# Side-chain swaps in a minibinder against a Nocardia ESAT-6-like protein

The target was an ESAT-6-like protein from Nocardia.

Target sequence: MTTTNSGGYSVDLEHLNDVTTRLGGLVGFIADSLAGLDSRIAAAHQSWSGQAADAHATAHREWSQAATEAREGIDTMRAAAATAHTAYTDALTTNLGILGR

Starting binder: NLLRRKLKKKVKKYVKKIIKIIEKTFDELVEVVPDEGVKEGLKSGAKKIIKQFKKLEEVEDPEILEIIADVLEKLKKGLKALEASN

All structures and outcomes here are computed predictions, not measurements, and real binding may differ.

## Step 1: Q52F

Gln52, in the binder's second helix, rested against the target's Ala66. With phenylalanine there, predicted affinity increased greatly, and this variant became the current lead. The ring kept Ala66 and reached the target's Leu34, Leu37, Trp63, Ala67 and Ala70, probably filling a hydrophobic hollow that suited a polar amide poorly.

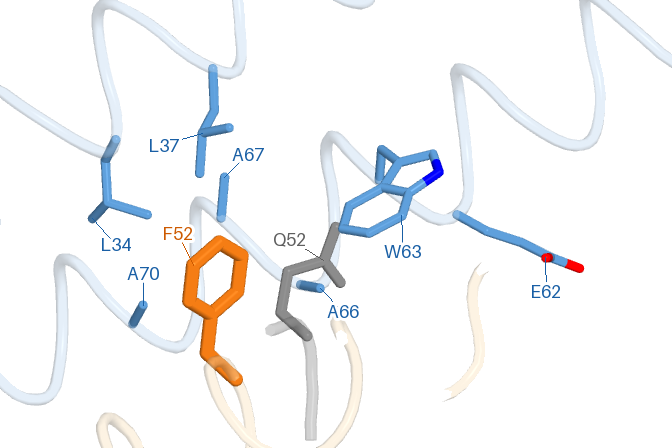
Q52F, with the old side chain gray, the new one orange and target residues including Leu34, Leu37 and Trp63 blue. Each close-up shows one of several predicted models, with close polar atoms joined by dashes; the description keeps to bonds found in a majority of the models.

## Step 2: L29A

Leu29, in the binder's first helix, lay against the target's Val19 and Leu23. Trimming it was predicted to be harmless, and the lead stayed unchanged. Alanine only grazed those residues, suggesting that little depended on a large side chain here.

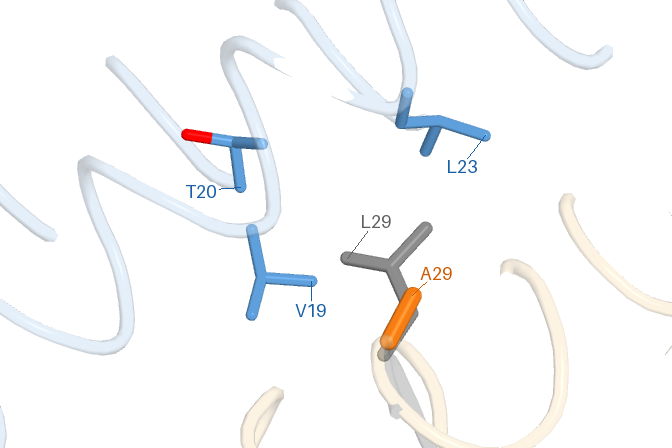
L29A beside the target's Val19, Thr20 and Leu23.

## Step 3: I49K+I68V

The binder's Ile49, in helix 2, nestled among the target's Ile30, Gly73 and Ile74, while Ile68 in helix 3 skimmed target Leu37 and Trp63. The pair came out far behind in the prediction. No reliable binding arrangement emerged. Burying a charged lysine among nonpolar groups was a plausible cause, though this step did not separate the swaps.

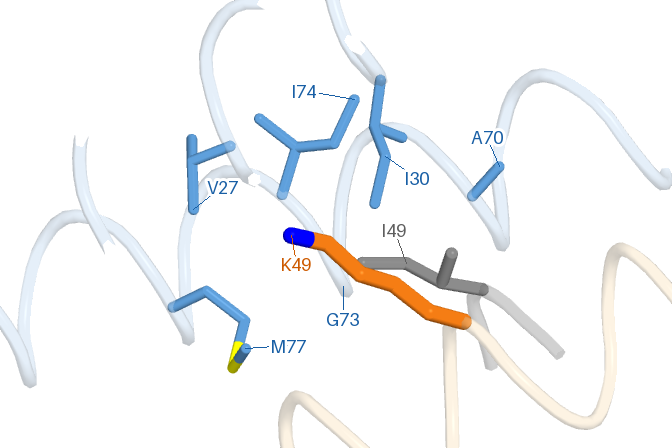
I49K among target residues including Ile30, Gly73 and Ile74.

## Step 4: A46I+G78W

Two small binder residues were enlarged: Ala46 in helix 2, which brushed the target's Met77, and Gly78 in helix 3, which brushed its Phe29. By the model, this variant was far less likely to bind. It could not be placed on the target with confidence, so crowding by either side chain remained only a guess.

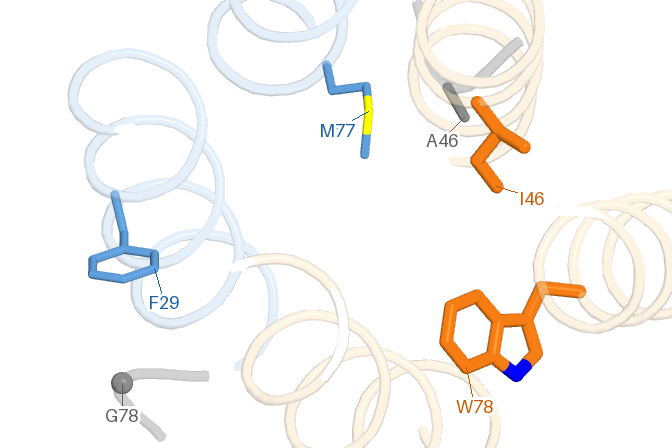
A46I+G78W with the target's Met77 and Phe29.

## Step 5: K48H+L82M

Binder Lys48, in helix 2, formed a salt bridge with the target's Glu72 and touched Gly73; binder Leu82, in helix 3, covered target Gly25 and Leu26. Predicted affinity hardly moved, and neither swap was kept. Histidine retained both neighbors and hydrogen-bonded to target Glu69, perhaps offsetting the lost bridge, while methionine extended to target Phe29.

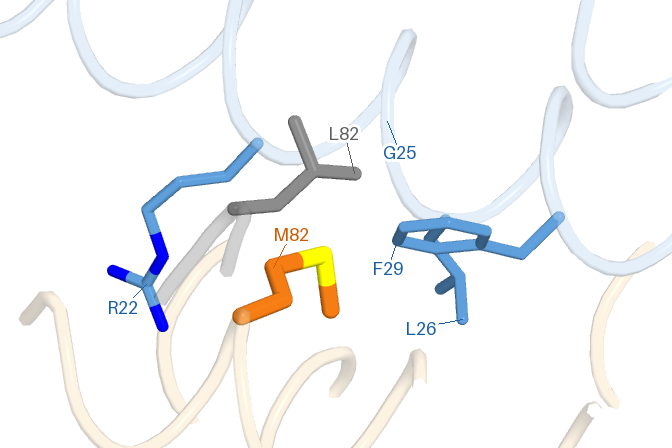
L82M near the target's Gly25, Leu26 and Phe29.

## Step 6: V71E

Val71, in binder helix 3, sat against the target's Ser33 and Leu37. Glutamate came out level in the prediction and was not adopted. It contacted target Gly36 and Leu37 and formed a salt bridge with Arg40. The cost of stripping water from a carboxylate, or the binder's positive Lys74 now lying near that arginine, may have cancelled the gain.

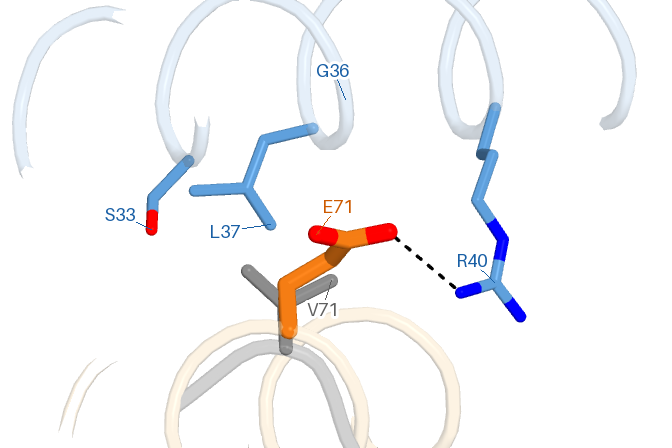
V71E with the target's Ser33, Gly36, Leu37 and Arg40.

## Step 7: A46Q+I68V

Both binder residues made only glancing contacts, Ala46 with target Met77 and Ile68 with target Leu37 and Trp63. Together the swaps were predicted to be harmless, and the lead stood. Glutamine still skimmed Met77, and valine Leu37. Tolerance of I68V here pointed to I49K as the likelier culprit in step 3.

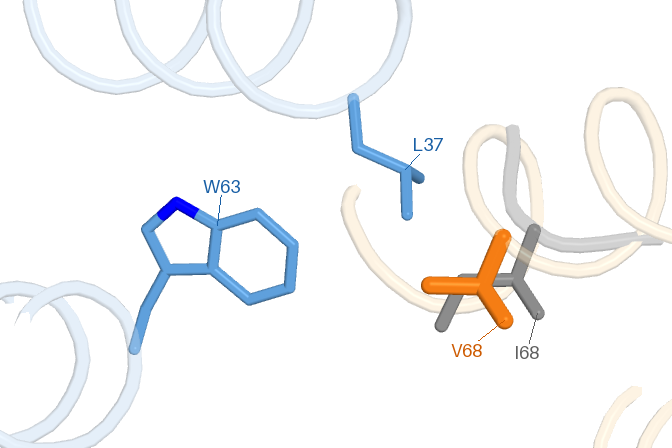
I68V beside the target's Leu37 and Trp63.

## Step 8: G45N

Gly45, in binder helix 2, lay just within reach of the target's Gly73, Thr76 and Met77. Predicted affinity decreased with asparagine. It pressed against Thr76 and Met77, while the binder's Val38, Leu42 and Ile49 lost contact with target Ala80, Met77 and Ile30, respectively. The added side chain probably propped apart helices that glycine had allowed close together.

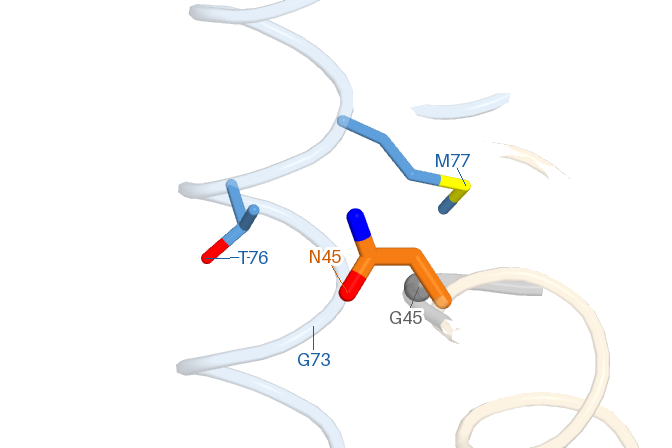
G45N facing the target's Gly73, Thr76 and Met77.

## Step 9: L29A+L82E

The binder's Leu29 met target Val19 and Leu23, and its Leu82 met target Gly25 and Leu26. Replacing both gave a tie by the score, so the lead was retained. Alanine grazed Val19, and glutamate leaned on target Phe29. Position 82, near the end of its helix, may have been exposed enough to keep a charge hydrated.

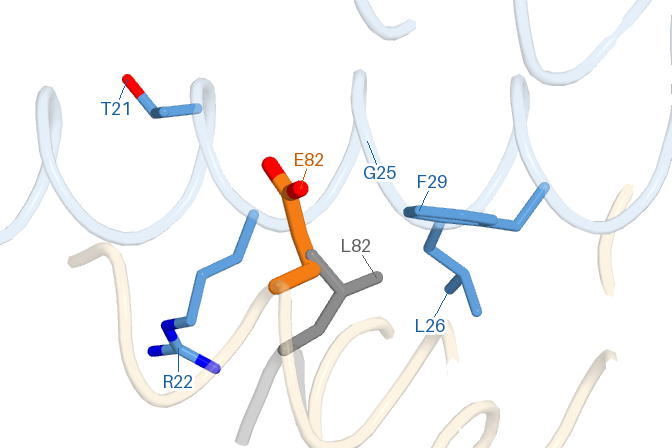
L82E near the target's Arg22, Gly25, Leu26 and Phe29.

## Step 10: I67T

Ile67, in binder helix 3, lay along the target's Arg40. Threonine was inferior by the score. It still touched Arg40, but that arginine's salt bridge to binder Asp70 disappeared, as did the contact between binder Leu42 and target Met77. Isoleucine may have held the flexible arginine in position for pairing.

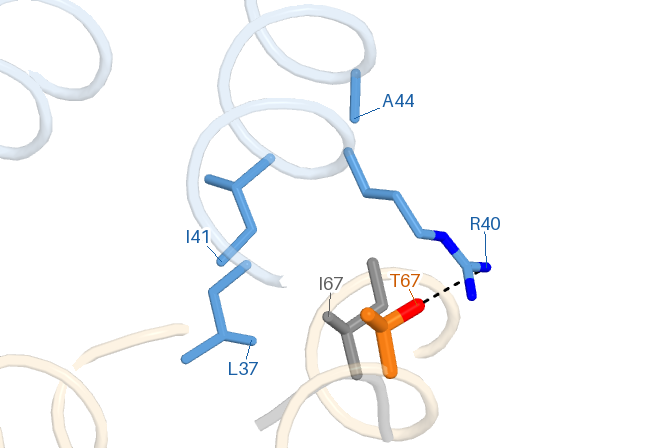
I67T beside the target's Leu37, Arg40 and Ile41.

## Step 11: I67Y+G78I

These swaps enlarged the binder's Ile67, against target Arg40, and its Gly78, at the fringe of target Phe29. The combination was predicted to be very harmful. Tyrosine spread over target Gly36, Leu37 and Arg40, and isoleucine met Phe29, but the binder's Asp70 lost its salt bridge and its Ile22 and Thr25 lost some packing. Either bulky group might have shifted the helical bundle.

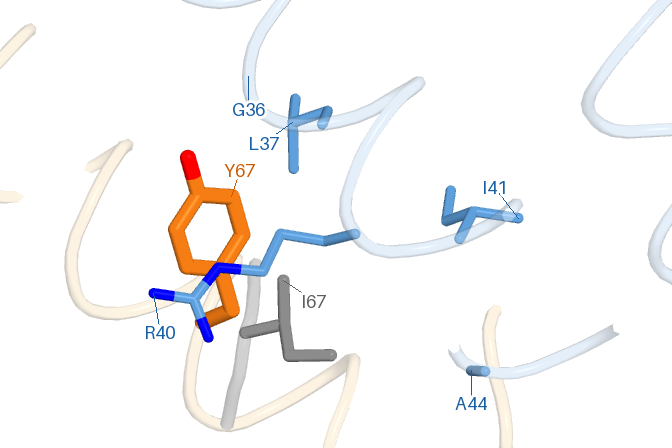
I67Y with target residues including Gly36, Leu37 and Arg40.

## Step 12: A46S

The binder's Ala46 had only slight contact with target Met77. Serine left predicted affinity essentially unchanged and was not carried forward. It touched Met77 just as lightly, so a small hydroxyl apparently fitted without contributing much.

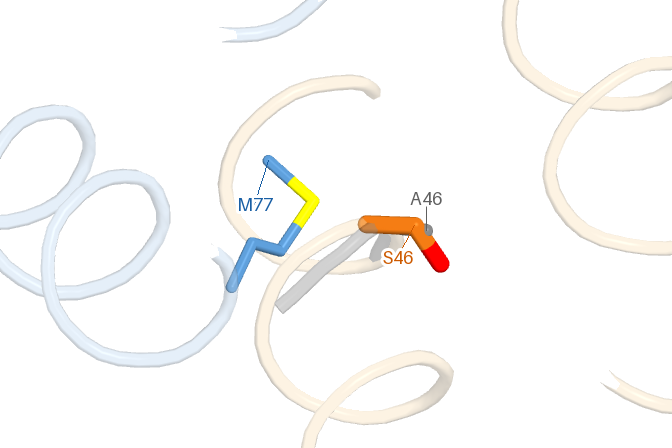
A46S next to the target's Met77.

## Step 13: D70H+L79K

In binder helix 3, Asp70 paired with the target's Arg40, and Leu79 rested on target Leu26 and Phe29. Predicted affinity decreased sharply. Histidine scarcely reached Arg40, lysine found no lasting partner, and the binder's Ile64 and Leu75 lost some packing. Removing a salt bridge and a hydrophobic contact together probably loosened this helix, though each swap's share was unknown.

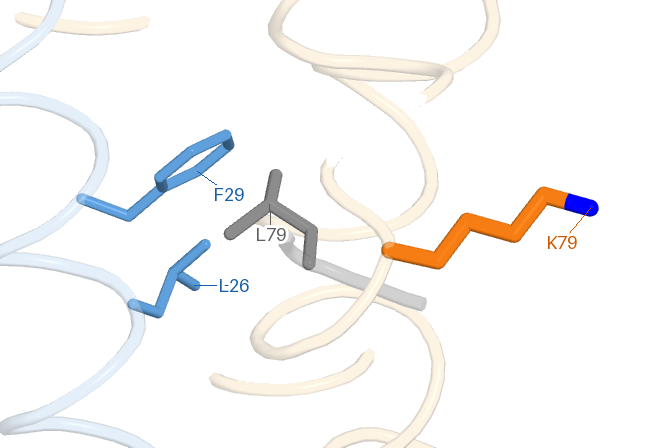
L79K with the target's Leu26 and Phe29.

## Step 14: F26V+G78R

The binder's Phe26, in helix 1, had no consistent target contact in the current lead, and its Gly78 only brushed target Phe29. This pair came out ahead in the prediction and joined Q52F in the current lead. Valine lightly touched target Leu23 and Met77, arginine lay against Phe29, and binder Leu29 and Lys48 gained packing against target Thr20 and Glu72, respectively. Arginine may have covered the ring while keeping its charge in water, or valine may have eased the fit; neither was tested alone.

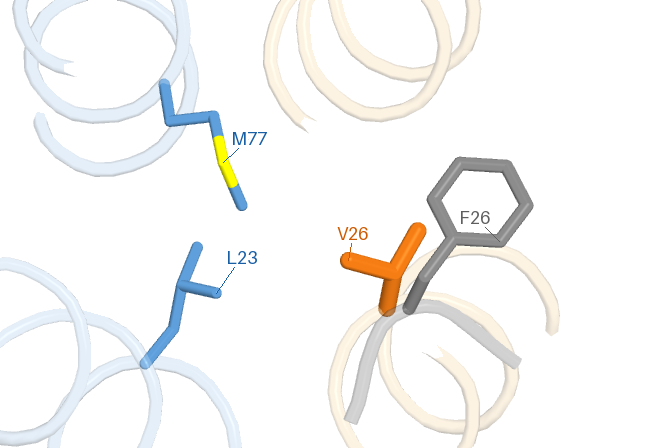
F26V near the target's Leu23 and Met77.

## Step 15: L56F+L75T

Binder Leu56, in helix 2, contacted the target's Trp63; binder Leu75, in helix 3, sat among target Phe29, Ile30 and Ser33. The variant was less likely to bind than the current lead, by the model. Phenylalanine added target Leu37, whereas threonine kept only a hydrogen bond to Ser33. Lost nonpolar packing at position 75 plausibly outweighed the gains, although either swap could have contributed.

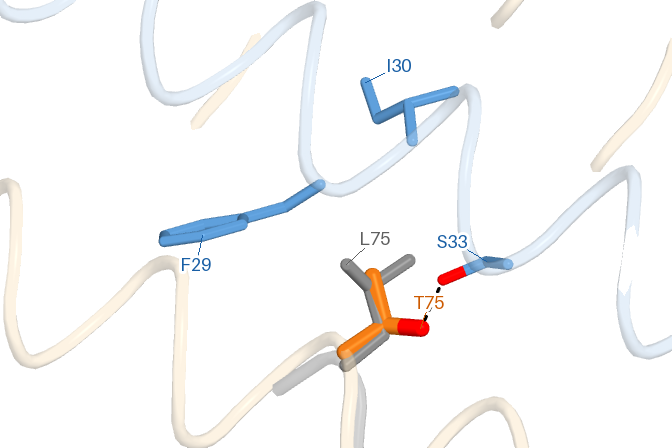
L75T among the target's Phe29, Ile30 and Ser33.

## Step 16: N86Q

Asn86, the binder's last residue, leaned on the target's Arg22. Lengthening it was predicted to be harmless, and the lead was unchanged. Glutamine merely skimmed target Asp18 and Arg22, suggesting that this terminal contact mattered little.

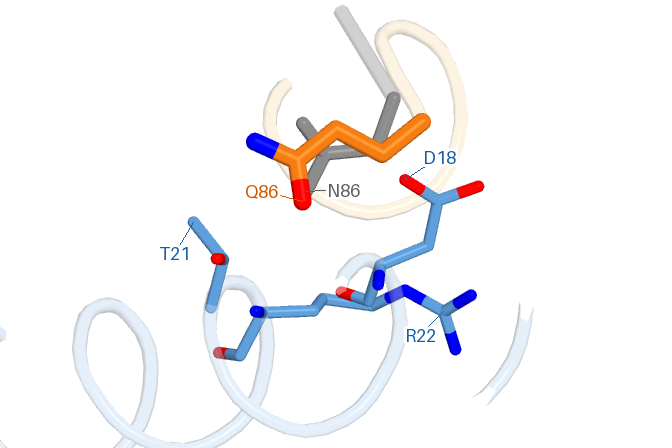
N86Q near the target's Asp18, Thr21 and Arg22.

## Step 17: L56M+I67Q

The binder's Leu56 and Ile67 lay against target Trp63 and Arg40, respectively. Swapping both put the design behind in the prediction. Methionine added target Leu37 and glutamine added a hydrogen bond to Arg40, but binder Phe52 lost Leu37 and binder Leu29 lost target Thr20. As in step 10, a polar residue may have suited position 67 poorly, though methionine could also have disturbed Phe52.

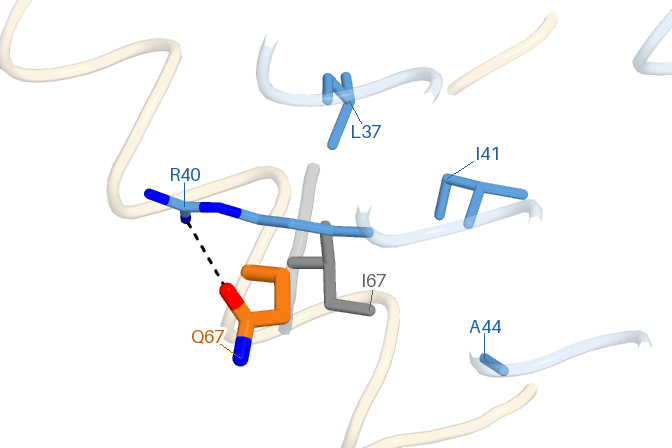
I67Q beside the target's Leu37, Arg40 and Ile41.

## Step 18: L82M

In the current lead, Leu82 touched the target's Arg22, Gly25, Leu26 and Phe29. Methionine was about equal by the score and was not kept. It reached the same residues, as might be expected of a similarly sized hydrophobic chain.

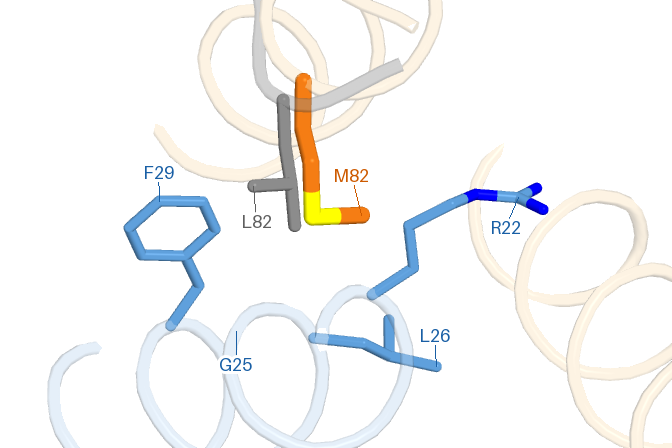
L82M against the target's Arg22, Gly25, Leu26 and Phe29.

## The final design: F26V+Q52F+G78R

The best design overall came from step 14, and its predicted affinity was far above that of the start.

Final binder: NLLRRKLKKKVKKYVKKIIKIIEKTVDELVEVVPDEGVKEGLKSGAKKIIKFFKKLEEVEDPEILEIIADVLEKLKKRLKALEASN

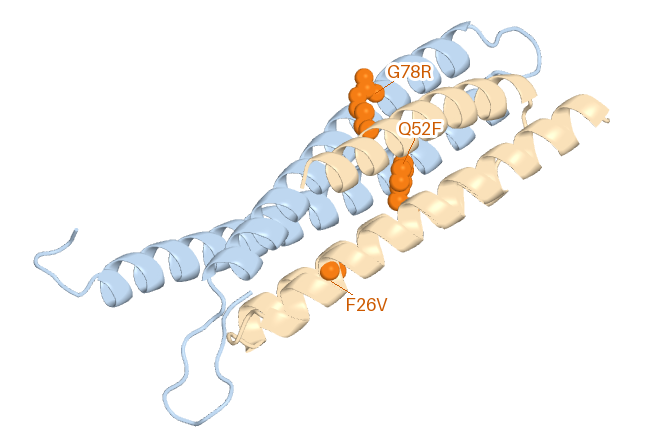
The final complex, with the target pale blue, the binder pale orange and the side chains from F26V+Q52F+G78R as orange spheres.

## What this target wants from a binder

The predictions favored hydrophobic packing along the target's helices, most clearly an aromatic ring at binder position 52, in the patch around target Leu34, Leu37 and Trp63. Isoleucine was preferred at binder position 67, where it accompanied a salt bridge from binder Asp70 to target Arg40. Paired swaps suggested keeping that aspartate and keeping binder Ile49, Leu75 and Leu79 nonpolar, around target Leu26, Phe29 and Ile30.

Binder Val26 and Arg78 were favored as a pair, whereas pairs containing tryptophan or isoleucine at 78 fared badly. Binder positions 29, 48, 68, 71, 82 and 86 tolerated change without predicted gain, and position 46 accepted serine or glutamine.

The predictions argued against enlarging binder Gly45, placing charges in the hydrophobic contacts, or trading nonpolar side chains for a hydrogen bond at binder positions 67 and 75.